# Design review: a minibinder against a YceI family protein

The target was a YceI family protein from Flavobacteriales.

Target sequence: MKRLALLLSFVMLAVTSGMAQTKYITRTAEIYFKSNGEIDDGVEATNAQVATILNGANGEVAFQVLIKAFRFKKALMEEHFNENYMESDQFPKATFTGQVEDFEEIELSAAGSYEVVVNGKMTIHGVTNEVSQKGSLEVLEDGSIRMKTHMLIPCADYGIEIPSVVADKIAKEIDVDIDALLKPVS

Starting binder: MTEEEFEKFFKSVEGLEYIKENNPEGFKEFVDFFSEDPKSEEDLLEVLDEYDPEFLYRAYKLFFKDDLQ

The two are predicted to dock like this:
Amino acid sequence: MKRLALLLSFVMLAVTSGMAQTKYITRTAEIYFKSNGEIDDGVEATNAQVATILNGANGEVAFQVLIKAFRFKKALMEEHFNENYMESDQFPKATFTGQVEDFEEIELSAAGSYEVVVNGKMTIHGVTNEVSQKGSLEVLEDGSIRMKTHMLIPCADYGIEIPSVVADKIAKEIDVDIDALLKPVS
Amino acid sequence: MTEEEFEKFFKSVEGLEYIKENNPEGFKEFVDFFSEDPKSEEDLLEVLDEYDPEFLYRAYKLFFKDDLQ
Repeated sequence: MKRLALLLSFVMLAVTSGMAQTKYITRTAEIYFKSNGEIDDGVEATNAQVATILNGANGEVAFQVLIKAFRFKKALMEEHFNENYMESDQFPKATFTGQVEDFEEIELSAAGSYEVVVNGKMTIHGVTNEVSQKGSLEVLEDGSIRMKTHMLIPCADYGIEIPSVVADKIAKEIDVDIDALLKPVS
Repeated sequence: MTEEEFEKFFKSVEGLEYIKENNPEGFKEFVDFFSEDPKSEEDLLEVLDEYDPEFLYRAYKLFFKDDLQ
């Protein structure tokens, strides 16, 4: 009687814990960007230290990007990116907070691939804009979630000025690829 | 709780101690995400200052089941 009651209590705790809200997180999401200009092959960078969280119960998602964690092939370009374009001492972070649209239609318990729309607010260079972005959400066999998107970001939308001296060398729209592999927690 | 109320209460030694005492397992998961081995709560607060308040608020909601009234 007592041993059976303890086993039932333990099973009930395990079941309720297993039904707890699933958290998906990483600190190593990746952002790659490249200038969309044809004459500028030196403007591309990768940031692999992007923090990302996804709420598995409701589809709330957030990203934080440390601008100084972007790495360029050319140190001079990296310096210009931080000092002249992004002003990263004054605006050290880019952020996104949003919601995966129709998240209830995604079955997190089985591997599968979904086209999604994420609606939210993106802040870059101290300027906040509402965005609606298409991407993919893949539930992997091991229970991880991979979120990916490709976007074009107009520099002018975030108050990023391209000096006229270099305006024909650097595209006014930047190609950005985001790849976040999120691991489940508890 | 609002983002402003969150920042005032939970980005403090007192707020961190409250969370730790009332949800030690959630607190450990939260700390592990932001810092693997902080030497003190003051060290943890320094790490948290590197994060945007809205991101921290979303992380708080995620790790602590939206315990706000």

All structures and changes in binding described here were computed, not measured.

## 1. E50D, Y51F, L62V

The binder's Glu50 made backbone hydrogen bonds to target Gln64 and Lys93, Tyr51 lay against Gln64, and Leu62 contacted target Lys23, Ile53 and Asn55. Predicted affinity fell, so the starting design remained the incumbent. The replacements kept those partners, but the binder shifted and its Glu36 lost a salt bridge to target Arg27. The shorter valine may have fitted less well.

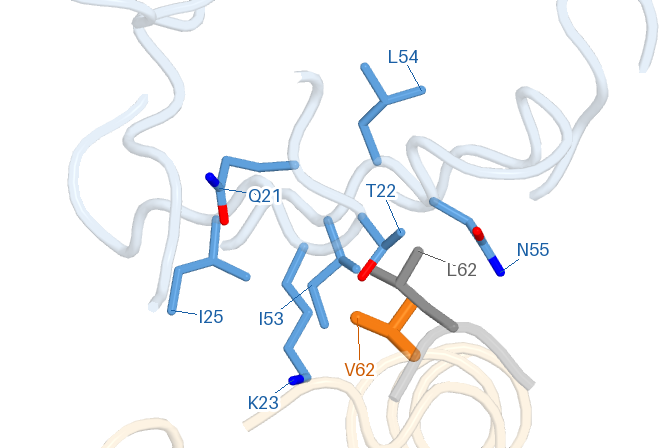
L62V near target Lys23, Ile53 and Asn55, with the old side chain gray, the new one orange and target residues blue. The close-ups each come from a single predicted structure, whose polar contacts are dashed; a bond that most other predictions lack is treated as absent in the text.

## 2. E29R, R58H, L62Q

In binder helix 3, Glu29 paired with target Lys23 and touched Val185; in helix 5, Arg58 met target Ala62 and Thr97, while Leu62 covered Ile53. Predicted binding was greatly reduced, and no reliable complex emerged. Arginine could have repelled Lys23, and polar glutamine may have suited Ile53 poorly.

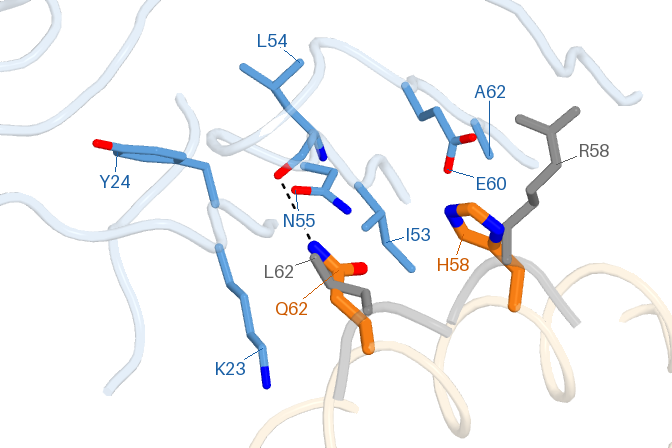
L62Q and R58H beside target Ile53, Asn55 and Ala62.

## 3. E29V, Y51T, K61G

This step replaced binder Glu29 and Lys61, salt-bridged to target Lys23 and Glu60 respectively, and Tyr51, next to target Gln64. The swaps were predicted to be tolerated, though they were not kept. Val29 still touched target Val185, but both bridges vanished, Thr51 made only slight contact and the binder moved. Neither bridge appeared essential.

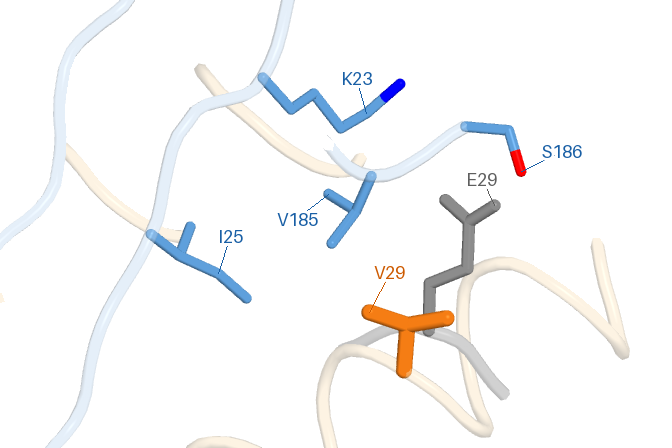
E29V with target Lys23 and Val185.

## 4. F33D, E36W, A59F

Binder Phe33 nestled among target Ile25, Thr26, Arg27 and Ile53, Glu36 paired with Arg27, and Ala59 grazed Ile53. The predicted effect was strongly negative, leaving the binder's placement uncertain. Putting a charge against two isoleucines was probably costly, although crowding at position 59 could also have contributed.

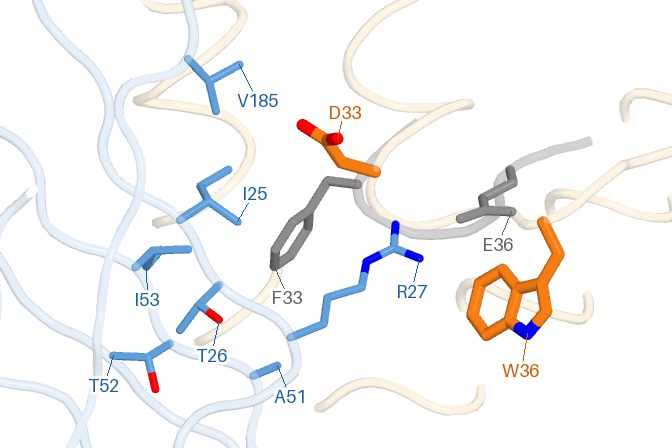
F33D and E36W near target Ile25, Arg27 and Ile53.

## 5. D49K, L56Q, R58Q

On the binder, Asp49 brushed target Lys93, Leu56 had no consistent partner, and Arg58 lay across target Ala62 and Thr97. Predicted binding was essentially unchanged, and the incumbent stayed. Lys49 remained peripheral, while Gln58 retained only Ala62. A positive charge at position 58 therefore seemed unnecessary.

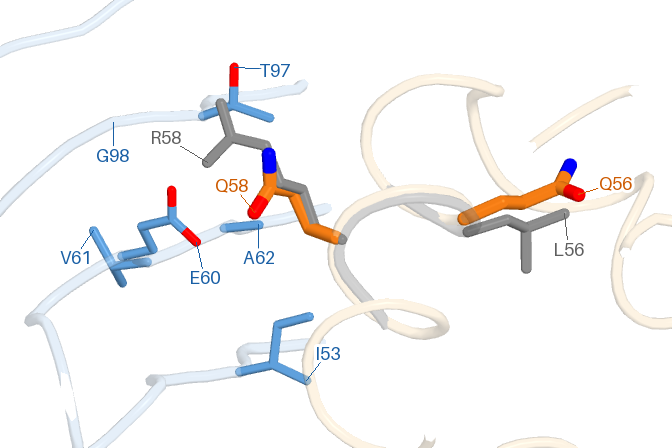
R58Q and L56Q with target Glu60, Ala62 and Thr97.

## 6. E29G, F33H, F34N

All three swaps lay in binder helix 3, where Glu29 paired with target Lys23, Phe33 covered target Ile25 and Ile53, and Phe34 skimmed target Arg27. Predicted affinity fell sharply, and the variant could not be placed with confidence. Glycine may have loosened the helix while histidine made its contact face less hydrophobic.

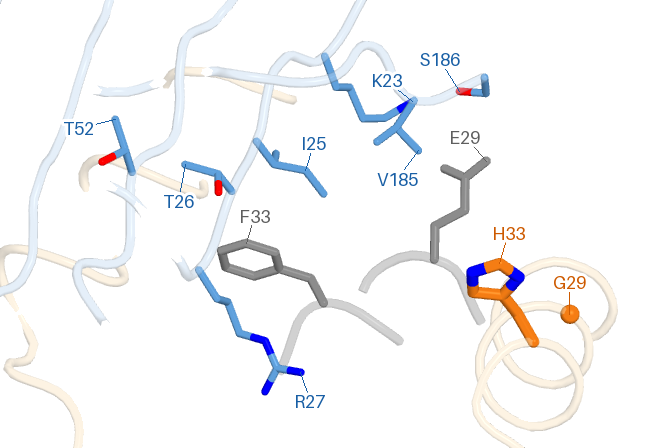
F33H and E29G, overlaid on the earlier design's pose, near target Lys23, Ile25 and Arg27.

## 7. E29I, E36Q, D52N

Binder Glu29 and Glu36 formed salt bridges with target Lys23 and Arg27; loop residue Asp52 touched target Thr95 and made a backbone hydrogen bond to Gln64. The combination was predicted to be very damaging and gave no dependable binding geometry. Since step 3 had tolerated losing Glu29, the other swaps or the combined loss of negative charge seemed likelier causes.

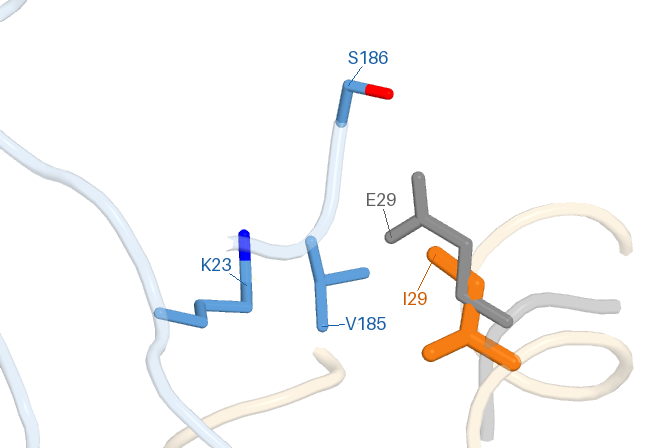
E29I beside target Lys23, Val185 and Ser186.

## 8. D49E, Y51F, F63S

The binder's Asp49 lightly touched target Lys93, Tyr51 adjoined target Gln64, and its Phe63 rested against target Lys23 and Ile25. Predicted binding was reduced. Phe51 added a backbone hydrogen bond to Lys93, but Ser63 only grazed Lys23, and binder Arg58 and Lys61 lost target Ala62 and Glu60 respectively. Removing the ring at position 63 plausibly loosened helix 5's hold.

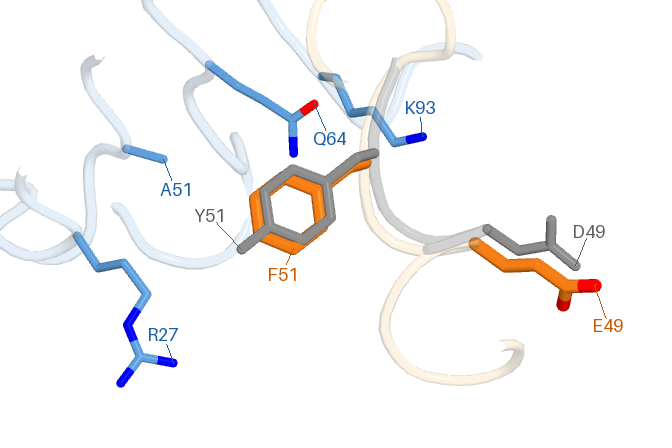
Y51F and D49E near target Gln64 and Lys93.

## 9. F33M, E50T, K61H

Binder Phe33 spanned target Ile25 to Arg27 and Ile53, Glu50 made backbone bonds to target Gln64 and Lys93, and Lys61 paired with target Glu60. Predicted affinity fell steeply. In a shifted pose, Met33 kept both isoleucines and a backbone bond to Arg27 but no longer lay against Thr26 or Arg27. Thr50 lost Lys93, and His61 disengaged. As Lys61 had seemed dispensable, losing the broad ring was a plausible cause.

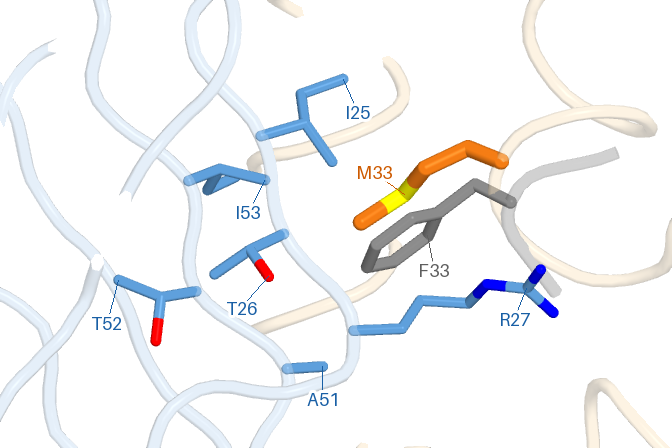
F33M among target Ile25, Thr26, Arg27 and Ile53.

## 10. E36Y, A59I, F63E

Here the swaps affected binder Glu36, paired with target Arg27; Ala59, just reaching target Ile53; and Phe63, against target Lys23 and Ile25. The predicted effect was severely negative, with no trustworthy pose. Glutamate probably could not replace the ring's cover of Ile25, and branched isoleucine may have been too bulky at position 59.

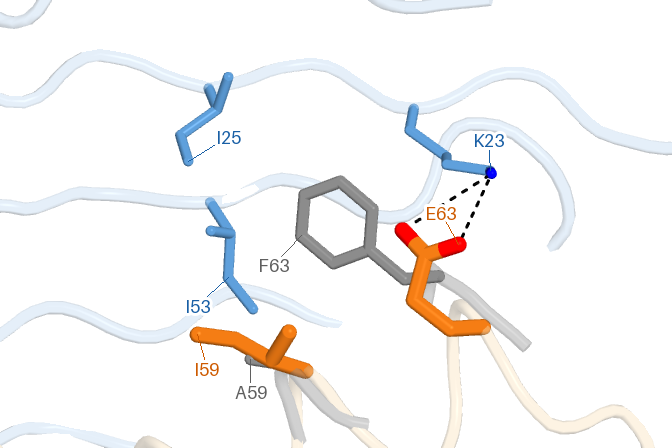
F63E and A59I with target Lys23, Ile25 and Ile53.

## 11. D52N, L62K, K65A

Binder Asp52 engaged target Gln64 and Thr95, Leu62 sat among target Lys23, Ile53 and Asn55, and Lys65 made no lasting contact. Predicted binding was much reduced, and the interface could not be reliably modelled. Lys62 would have brought a positive charge near both hydrophobic Ile53 and like-charged Lys23, though D52N, shared with step 7, was also suspect.

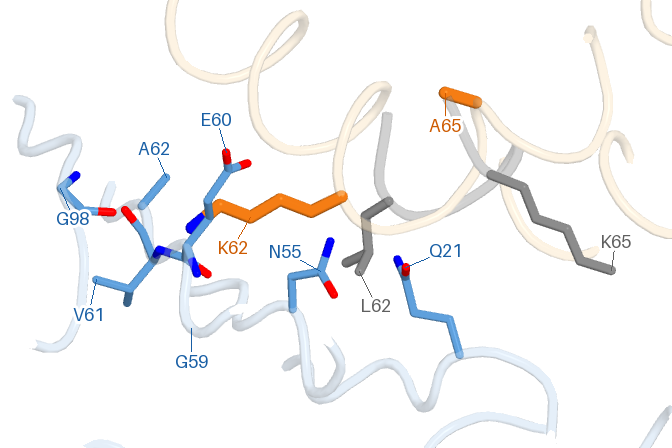
L62K and K65A, overlaid on the earlier design's pose, near target Asn55 and Glu60.

## 12. F34V, E50L, E54Q

The binder's Phe34 brushed target Arg27, Glu50 made backbone bonds to target Gln64 and Lys93, and Glu54 leaned on target Thr97. Predicted affinity held roughly level, leaving the incumbent in place. Leu50 preserved both bonds, suggesting that they did not require glutamate. Val34 and Gln54 made only glancing contacts, while binder Asp49 gained a backbone bond to Lys93.

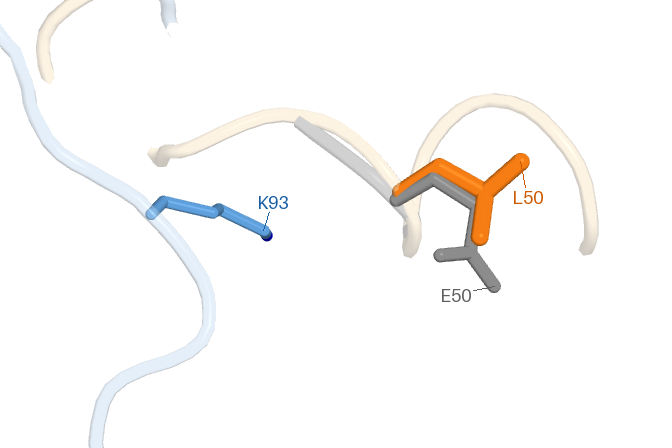
E50L beside target Lys93.

## 13. E29Q, Y51F, R58V

Binder Glu29 contacted target Lys23 and Val185, Tyr51 met target Gln64, and Arg58 reached target Ala62 and Thr97. Predicted affinity rose, and this variant became the incumbent.

Gln29 kept Val185 and hydrogen-bonded to Lys23 and the backbone of target Ser186. Phe51 stayed against Gln64, while Val58 added target Ile53 and Glu60. Binder Asp52 gained a salt bridge to target Lys93 and a hydrogen bond to Thr95, although binder Glu36 and Glu54 lost their contacts. Compact, nonpolar valine may have fitted the strand surface better, but no swap was tested alone.

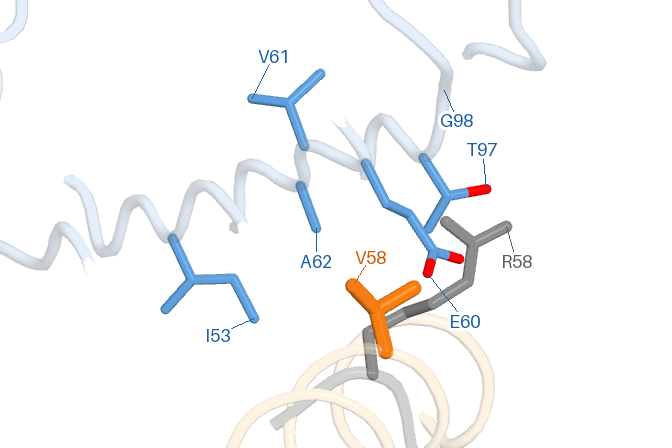
R58V among target Ile53, Glu60, Ala62 and Thr97.

## 14. F34T, L62T, F63Y

In the new incumbent, Phe34 made a backbone bond to target Arg27, while Leu62 and Phe63 together covered target Lys23, Ile25, Ile53 and Asn55. These swaps were predicted to be highly damaging. Each position kept its partners, but the binder shifted and its Val58 lost Ile53, among other changes. The new hydroxyl groups may have been costly to bury against the isoleucines.

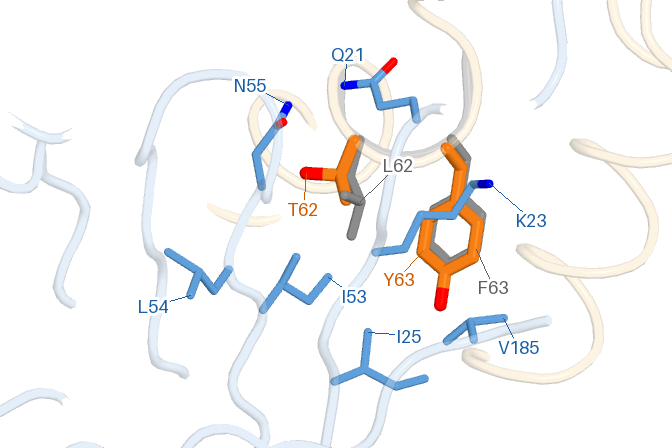
L62T and F63Y near target Lys23, Ile25 and Ile53, with the old binder overlaid on the new pose.

## 15. S35G, E36G, P53L

Ser35 and Glu36 in a binder loop, and Pro53 in helix 5, had no persistent target contacts. Predicted binding was improved, and all three swaps were carried forward. Gly35 merely brushed target Arg27, and binder Glu50 lost its backbone bonds, so the contacts did not explain the gain. Altered backbone flexibility was one possibility.

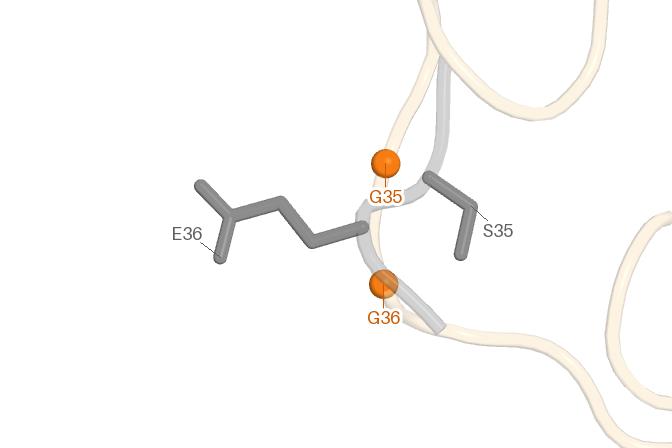
S35G and E36G, with no target residue close enough to draw.

## 16. E50D, V58Q, L62N

Binder Glu50 now only skimmed target Gln64 and Lys93, whereas Val58 and Leu62 both pressed against target Ile53. A large fall in predicted affinity followed, with no convincing pose. Two polar amides probably served this hydrophobic spot poorly, even though glutamine had been an acceptable substitute for arginine in step 5.

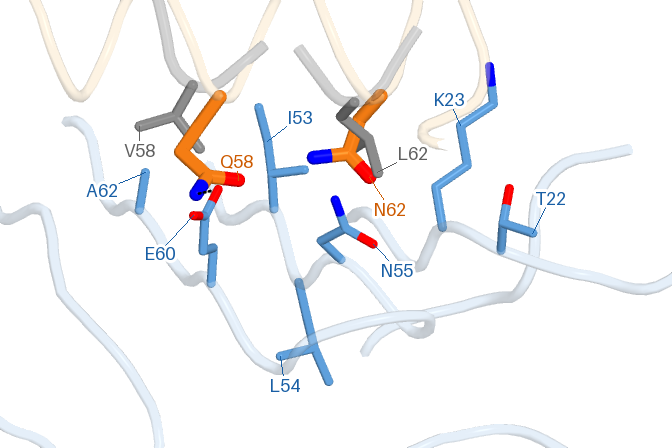
L62N and V58Q beside target Ile53, Asn55 and Ala62.

## 17. F10I, N23D, F34M

The binder's Phe10, in helix 1, and Asn23, in a loop, lacked stable target contacts; Phe34 made a backbone bond to target Arg27. The step was predicted to be advantageous and supplied the new incumbent. Met34 kept that bond, and the other two stayed out of contact. With no new contact to explain the gain, an effect on the binder's own fold was possible.

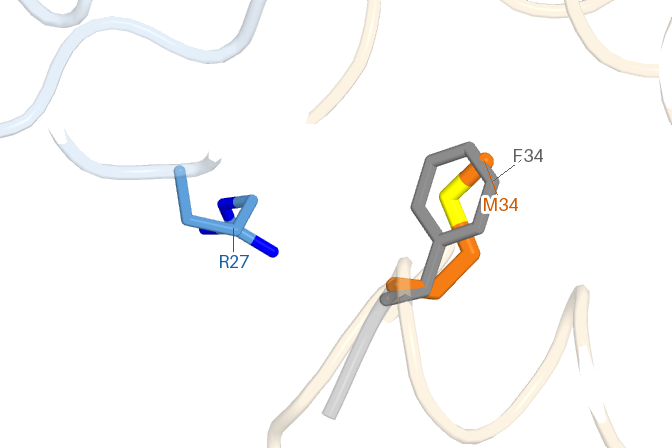
F34M next to target Arg27.

## 18. Q29E, F33E, F63V

Binder Gln29 hydrogen-bonded to target Lys23, and the binder's Phe33 and Phe63 both lay against target Ile25. Predicted binding was drastically reduced, and the binder's position became unclear. Glutamate at position 29 had been accommodated originally, so exchanging the two rings for a charge and a small side chain was the likelier cause.

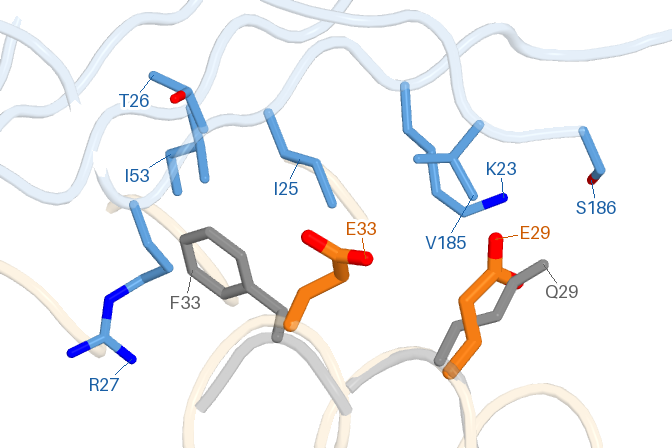
F33E and Q29E, overlaid on the earlier design's pose, near target Lys23, Ile25 and Arg27.

## The resulting design

The best design came from step 17, with predicted binding far better than at the start and a confidently modelled interface. It carried F10I, N23D, E29Q, F34M, S35G, E36G, Y51F, P53L and R58V.

Final binder: MTEEEFEKFIKSVEGLEYIKENDPEGFKQFVDFMGGDPKSEEDLLEVLDEFDLEFLYVAYKLFFKDDLQ

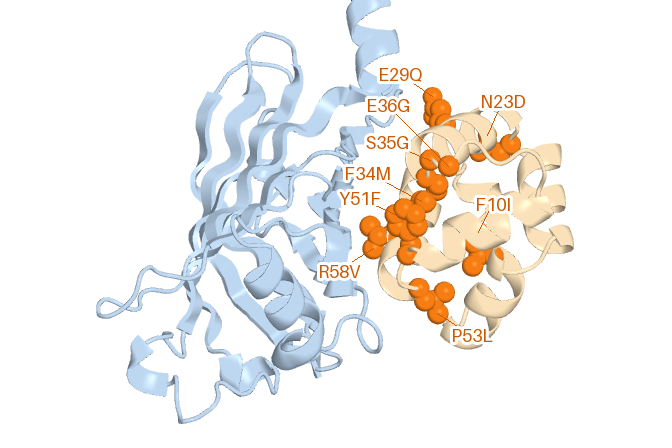
The final complex, with the target pale blue, the binder pale orange and side chains that differ from the start as orange spheres.

## What this target wants

The predictions favored hydrophobic cover over the target's strands around Ile25, Ile53 and Ala62. On the binder, that meant phenylalanine at 33 and 63, leucine at 62 and compact valine at 58. Binder Phe55, never varied, spanned target Ala51, Ile53, Ala62, Phe63 and Gln64.

Around that patch, the favored design matched binder Gln29 with target Lys23, binder Asp52 with target Lys93 and Thr95, and binder Lys61 with target Glu60. The salt bridges at binder positions 29, 36 and 61 appeared dispensable, and positions 34, 49 and 50 accepted different side chains.

Because swaps came in groups, individual preferences remained inferences. Within that limit, the predictions favored keeping binder Asp52 and a small residue at 59, and avoiding smaller, polar or charged replacements at binder positions 33, 62 and 63.